The binder covers a run of β-strands and the loops beside them, a surface that mixes aromatic, polar and basic side chains. It belongs to a putative pleckstrin-like domain-containing family A member 8 from Deuterostomia, and the design set against it is a three-helix minibinder of 65 residues. All complex structures and binding effects described here are computed, not measured.

Target sequence: MPEMEGILYKWTNYVSGWQPRWFILDKGILAYYKSQDEVGQGCKGSVKLACCEIDVHGTDPTRVDLIIPGEQHFYVKGTSEAERQRWLVALGSAKACLTDSIVHQGKEESDSNMRSKMSELRLYCDLLMQQVASVKEACEERENNQM

Starting design: QSFLEDIYLILRELKDDPDAQRIARKALRSHEGAPPGGYLNLGPEPDEDQERFERFLARAIRAAQ

Computed backbone of the complex, before any changes:
């Protein structure tokens, strides 16, 4: 079973713009298809999370950019802010697991990894803030249910 | 900048071609939503509409000469 799947809009080209694609996150690979019906028939493309930086867009709350240094950017956006946040949690968790594996294998990482580690810390902070919000919401529900 | 000028060139020079008008207006809408530098940083997903746009642009350039 994949770690996550669903529709994200992906930037395709300057004429057709943003188009819906079915995304599947599994085992550190984010793959996308024209539609859910094409799963298992070959993906249109994929991104190895070990090879990319996840950039949370500062002004559009639905946007996430996947940046492969020196190569193409993948521009995606969720159907809503909440969906973007769910994807950020999934992507951050998957990337953290890959970072553990890479650290165990390779020890001679340069200072260029500092930028990558800062991006991971930012995602981890976002994850923690979401958990805090969930706890606060649960506490408010219990207060409302008193009496 | 130059992409917006290309769209305008098609709209102006190919006024009598409804497909050219449709494709150029589609590109205009896409441009409004484009990520910064998006088309410059593509590993693009080319499609038939992108190919049509490029053919219409070539025709519009020739018509403007």
């Amino acid at each position: 079973m994949p770690e996550m799947e669903g529709i994200l809009y992906k930037w395709t080209n300057y004429v057709s713009g943003w188009q819906p694609r079915w995304f599947i996150l599994d085992k550190g690979i984010l793959a996308y298809y024209k539609s859910q019906d094409e799963v298992g028939q070959g993906c249109k493309g994929s991104v190895k999370l070990a090879c990319c930086e996840i950039d949370v867009h500062g002004t559009d709350p639905t946007r996430v950019d996947l940046i492969i240094p020196g190569e193409q950017h993948f521009y995606v956006k969720g159907t809503s802010e909440a969906e973007r946040q769910r994807w950020l949690v999934a992507l951050g968790s998957a990337k953290a697991c890959l970072t553990d594996s890479i650290v165990h294998q390779g020890k001679e990482e340069s200072d260029s990894n500092m930028r990558s580690k800062m991006s991971e810390l930012r995602l981890y902070c976002d994850l923690l803030m979401q958990q805090v919000a969930s706890v606060k919401e649960a506490c408010e529900e219990r207060e409302n249910n008193q009496m | 900048q130059s992409f917006l000028e290309d769209i305008y060139l098609i709209l102006r020079e190919l006024k009598d071609d409804p497909d050219a008008q449709r494709i150029a207006r589609k590109a205009l809408r896409s441009h409004e939503g484009a990520p910064p530098g998006g088309y410059l940083n593509l590993g693009p997903e080319p499609d038939e509409d992108q190919e049509r746009f490029e053919r219409f642009l070539a025709r519009a350039i020739r018509a403007a000469q």

At the start, all three binder helices meet one target loop. Binder F3, Y39, Q50 and F53 gather around target Y14, to which binder E54 hydrogen-bonds, while binder A27 and F53 rest against target V15. Binder P35 lies against target W11, W18 and Y75. Further along the same binder loop, E45 forms salt bridges with target K10 and R21, and D47 hydrogen-bonds to target N13 and S16. Each candidate carries mutations in the binder and is compared with the incumbent, the best design so far.

## Candidate 1: F3M+E45M

Built from the starting design, F3M+E45M is predicted to be by far the weaker binder. In the incumbent, F3 touches target Y14 and E45 pairs with target K10 and R21; the candidate cannot be placed reliably. Methionine cannot form those salt bridges, a plausible cause, although this comparison does not separate the two mutations.

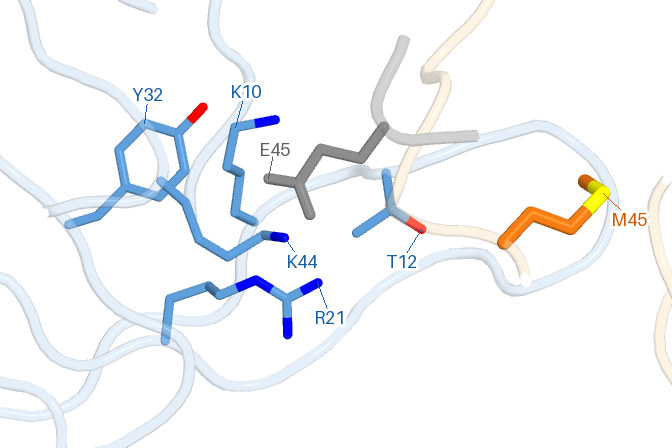
E45M overlaid on the incumbent's pose, with the old side chain gray, the new one orange and target K10, T12, R21, Y32 and K44 blue. Each close-up shows one of several predicted models, with close polar atoms joined by dashes; some don't hold up in repeat predictions, and the text doesn't count them.

## Candidate 2: K26Y

The predicted effect of K26Y on binding is strongly negative. K26, in the binder's second helix, only grazes target V15 and S16, yet with tyrosine there no dependable binding mode emerges. Such light contacts do not explain so large a loss.

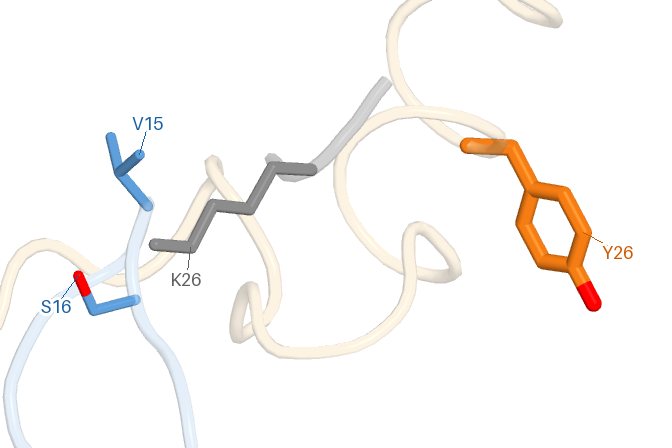
K26Y overlaid on the incumbent's pose, beside target V15 and S16.

## Candidate 3: F53M

In the model, F53M seems to do essentially nothing. At this third-helix position, methionine lies against target Y14 and V15 just as phenylalanine does, suggesting that hydrophobic bulk suffices without an aromatic ring. The incumbent keeps F53.

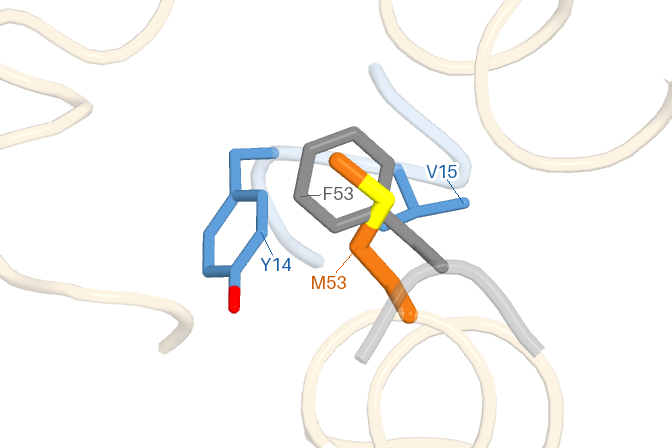
F53M with target Y14 and V15.

## Candidate 4: K26Y+E45N

K26Y+E45N is expected to leave the design far less able to bind. The candidate has no trustworthy placement. Asparagine is shorter than glutamate and lacks the charge that complements target K10 and R21, but K26Y is already damaging alone, so the share due to E45N is unknown.

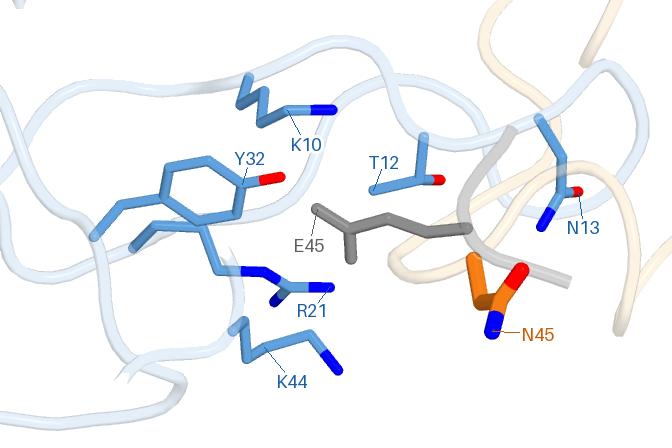
E45N overlaid on the incumbent's pose, among target K10, T12, N13, R21, Y32 and K44.

## Candidate 5: E45Q

Made from the incumbent, E45Q is modelled as much the weaker binder. Glutamine keeps roughly the size of glutamate and can still hydrogen-bond, but it cannot form salt bridges with target K10 and R21, and no convincing complex results. This conservative mutation points to the negative charge itself as the requirement.

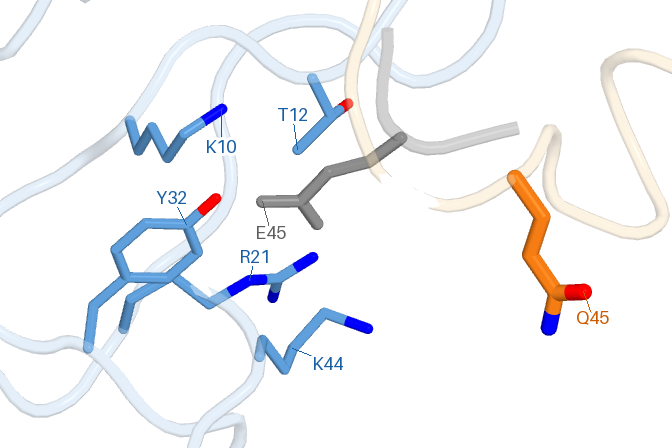
E45Q overlaid on the incumbent's pose, among target K10, T12, R21, Y32 and K44.

## Candidate 6: F3M+Q50V

The computed effect of F3M+Q50V on binding is negative. In the third helix, V50 keeps the contacts with target N13 and Y14 and adds V15, but the binder shifts. Its residue 3 leaves target Y14 for L127, and binder I7, I10 and I23 meet target Q131, L128 and V15, respectively. Meanwhile, binder E45 loses its backbone hydrogen bonds to target T12 and N13, and binder F53 parts from target V15. The new packing apparently fails to repay these losses.

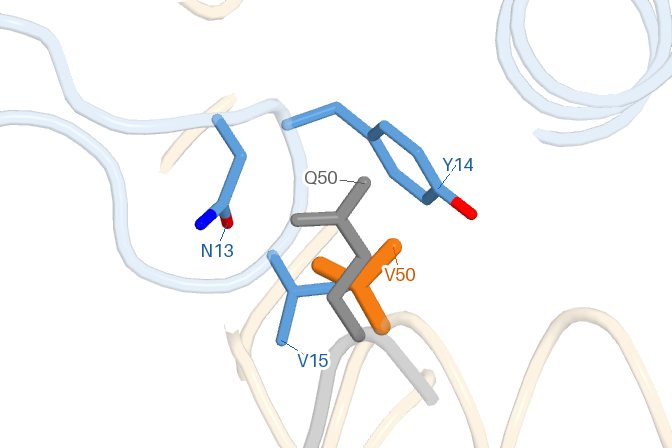
Q50V with target N13, Y14 and V15, the incumbent overlaid on the candidate's pose.

## Candidate 7: F3M

On its own, F3M seems to help predicted binding. Methionine in the first helix retains the contact with target Y14, and the backbone of binder G38 gains a hydrogen bond to target W11. A flexible side chain may let the binder settle more comfortably. The result also suggests that the losses in candidates 1 and 6 arise from the accompanying mutations or the combinations. F3M becomes the incumbent.

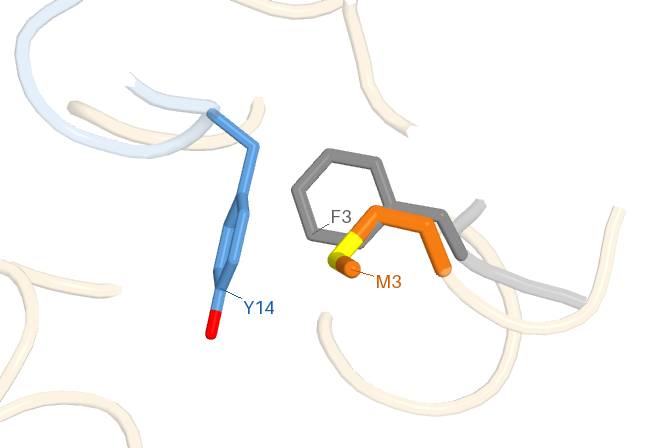
F3M with target Y14.

## Candidate 8: S30R+E45W

S30R+E45W is predicted to leave the design much less able to bind. In the incumbent, S30 hydrogen-bonds to the backbone of target V15 and G17, and E45 now pairs with target K44 as well as K10 and R21. The candidate finds no reliable position. Lost charge and added bulk could both contribute.

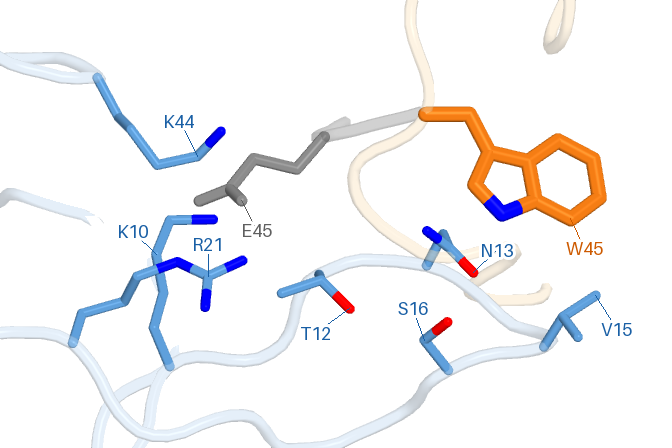
E45W overlaid on the incumbent's pose, with target residues including K10, T12, R21 and K44.

## Candidate 9: E45K

Derived from the incumbent, E45K is computed to be the weaker binder by a wide margin. It puts a positive charge where glutamate pairs with target K10, R21 and K44, and the binding mode becomes uncertain. Repulsion probably compounds the loss of the salt bridges.

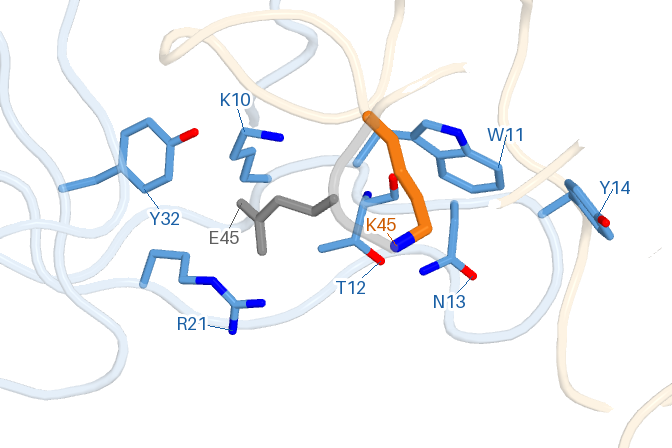
E45K overlaid on the incumbent's pose, with target residues including K10, T12, R21 and Y32.

## Candidate 10: S30A+P44Q

The modelled effect of S30A+P44Q on binding is positive. In the binder loop, P44 only brushes target T12, whereas Q44 reaches target Q72 and F74. Binder A30 gives up the serine's hydrogen bonds and touches the target only lightly, and the bond from binder G38 to target W11 disappears. The glutamine's reach may outweigh these losses, although neither mutation is tested alone. Both join F3M in the incumbent.

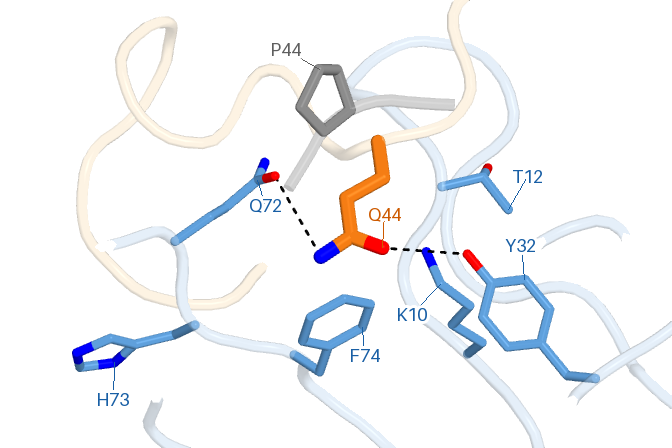
P44Q with target K10, T12, Y32, Q72, H73 and F74.

## Candidate 11: A63L

A63L seems to make no real difference to predicted binding. Neither alanine nor leucine at this position, late in the third helix, keeps a lasting contact with the target, so the added hydrophobic surface presumably goes unused. The mutation is not retained.

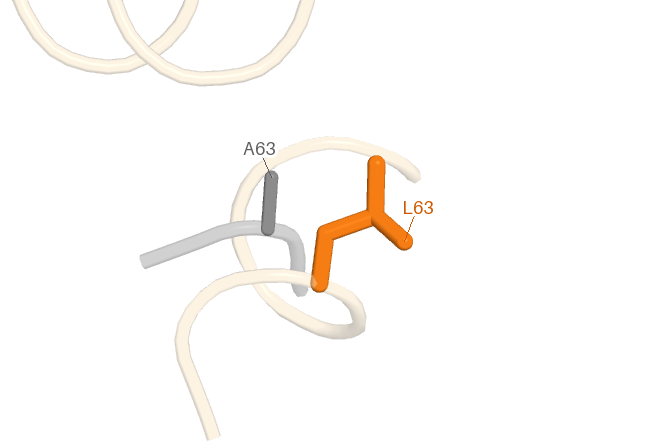
A63L, with no target residue near enough to be drawn.

## Candidate 12: G43Y+F53Y

G43Y+F53Y is expected to leave the design about as able to bind as before. Where binder G43 skims target T12, Y43 lies against target Y14 and makes a backbone hydrogen bond to target Q72. Binder Y53 preserves the packing against target Y14 and V15. Hydrogen bonds also appear from the binder's L40 backbone to target Q72 and from binder E45 to target Y32. The contacts do not explain why these additions bring no gain, and the incumbent stands.

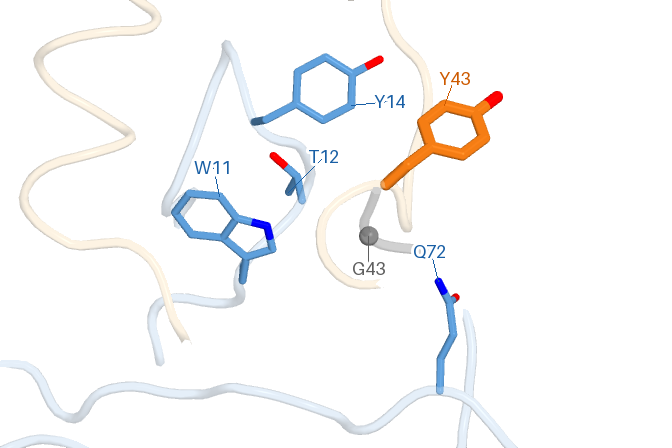
G43Y with target W11, T12, Y14 and Q72.

## Candidate 13: Q44W+Q50L

Built on the incumbent, Q44W+Q50L is predicted to be the weaker binder. Binder L50 touches target N13 and Y14 as glutamine does, but W44 abandons target Q72 and F74 for Y14. Leaving that patch may be the cost, though an effect of the leucine cannot be excluded.

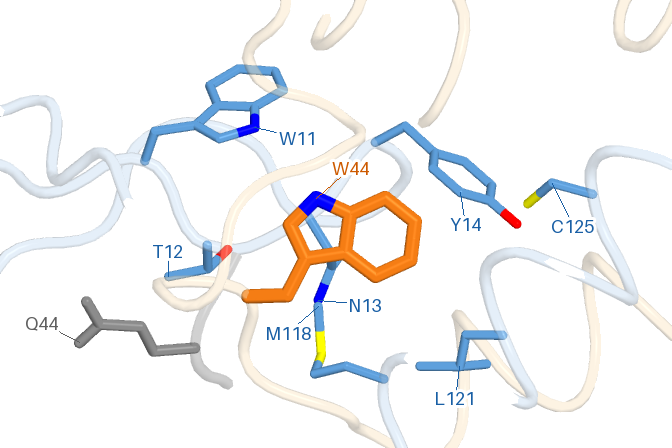
Q44W with target residues including W11, Y14, M118 and L121, the incumbent overlaid on the candidate's pose.

## Candidate 14: P35Y+L42S

The computed effect of P35Y+L42S on binding is severely negative. In the incumbent's loop, P35 nestles against target W11, W18 and Y75, and L42 against target Y14; the candidate has no well-defined placement. Proline restrains a loop and stacks compactly on aromatic rings, while leucine offers hydrophobic surface that serine lacks, so either mutation could be responsible.

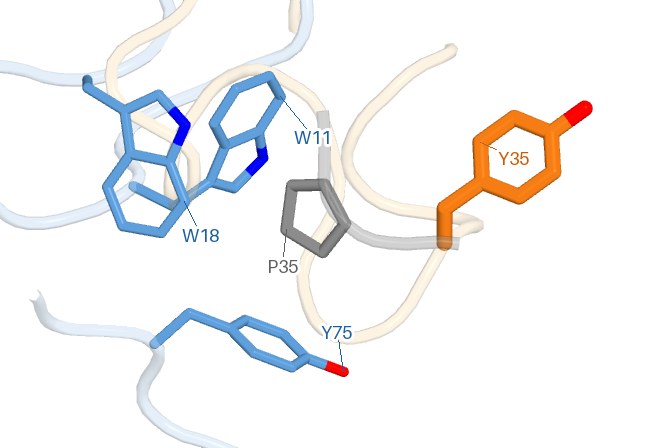
P35Y overlaid on the incumbent's pose, beside target W11, W18 and Y75.

## Candidate 15: G33Q+Q50T

In the prediction, G33Q+Q50T seems to help. Q33, ending the second helix, keeps the glycine's backbone hydrogen bond to target W18. Binder T50 holds target N13 and Y14 and adds V15, which binder D49 now also touches, and binder E45 gains a hydrogen bond to target Y32. Threonine's methyl and hydroxyl groups may suit this partly polar loop, and glutamine may steady the helix, but the credit cannot be divided. Both mutations pass into the incumbent.

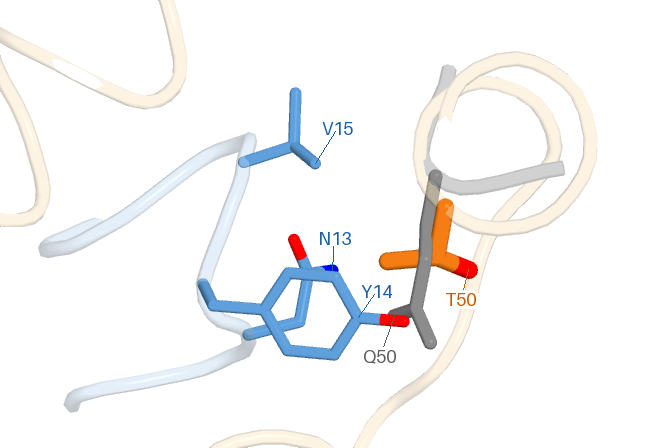
Q50T with target N13, Y14 and V15.

## Candidate 16: E45I+F53Y

E45I+F53Y is expected to leave the design far less able to bind. Binder Y53 still meets target Y14 and V15, but I45 makes no lasting contact, forfeiting the salt bridges to target K10, R21 and K44 and the hydrogen bonds to target T12, N13 and Y32. The binder shifts, its N41 separating from target Y75 and its L42 losing a backbone hydrogen bond to target W11. Since F53Y is tolerated in candidate 12, E45I is the likelier cause.

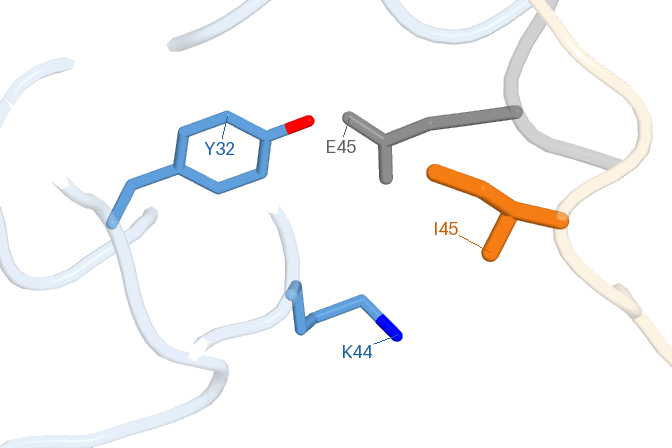
E45I with target Y32 and K44, the incumbent overlaid on the candidate's pose.

## Candidate 17: D47K

Made from the incumbent, D47K is modelled as a far weaker binder. The aspartate hydrogen-bonds to target N13 and S16, and with lysine in its place the complex cannot be predicted reliably. Lysine is longer, oppositely charged and unable to accept hydrogen bonds through its side chain, any of which might unsettle this loop.

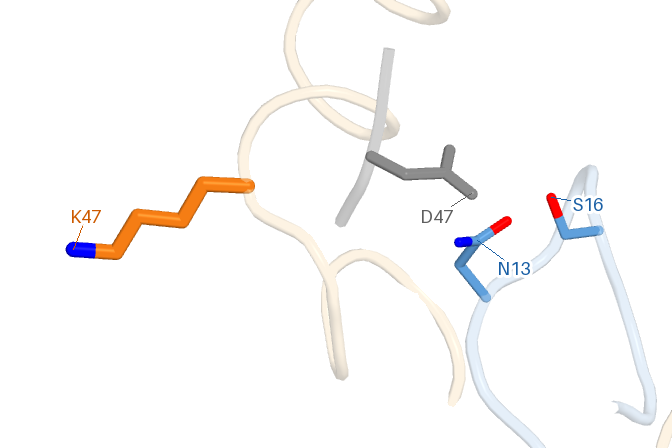
D47K overlaid on the incumbent's pose, beside target N13 and S16.

## The resulting design and the target's preferences

The best design overall is candidate 15, which carries F3M+S30A+G33Q+P44Q+Q50T. It is predicted to bind far better than the starting design, and its interface is modelled with confidence.

Final design: QSMLEDIYLILRELKDDPDAQRIARKALRAHEQAPPGGYLNLGQEPDEDTERFERFLARAIRAAQ

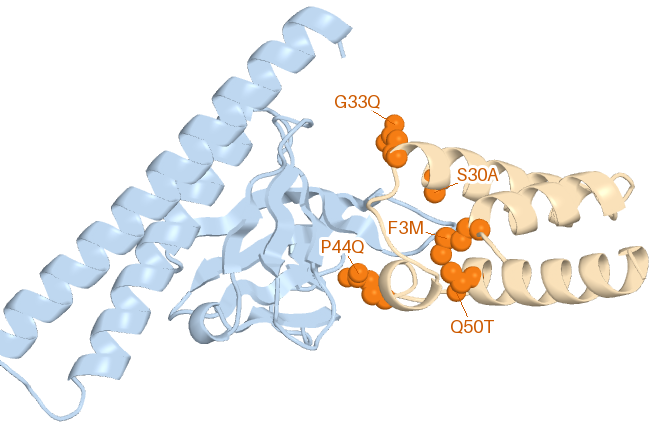
The whole final complex, with the target pale blue, the binder pale orange and the side chains that differ from the start as orange spheres.

Above all, the predictions favor glutamate at binder position 45, where it pairs with target K10, R21 and K44 while its backbone bonds to target T12 and N13. Every candidate that replaces it fares far worse, even with glutamine. They also favor keeping binder D47 as a hydrogen-bond acceptor for target N13 and S16, and the nonpolar pair P35 and L42 against the aromatic surface around target W11.

Around target Y14 and V15, the preference is for hydrophobic packing with some latitude. Methionine is favored over phenylalanine at binder position 3, while position 53 accepts phenylalanine, methionine and apparently tyrosine. Binder A30 with Q44, and Q33 with T50, are supported only as pairs; in the final complex, Q44 hydrogen-bonds to target K10 and the backbone of target H73, and T50 spans target N13, Y14 and V15.

The predictions argue against removing the charge at binder position 45, reversing it at 47, or placing tyrosine at 26. Less certainly, because each comes with another mutation, they disfavor arginine at 30, tyrosine at 35, serine at 42, tryptophan at 44 and valine or leucine at 50. The favored binder holds its acidic loop in place against the target's basic cluster and refines the packing around it.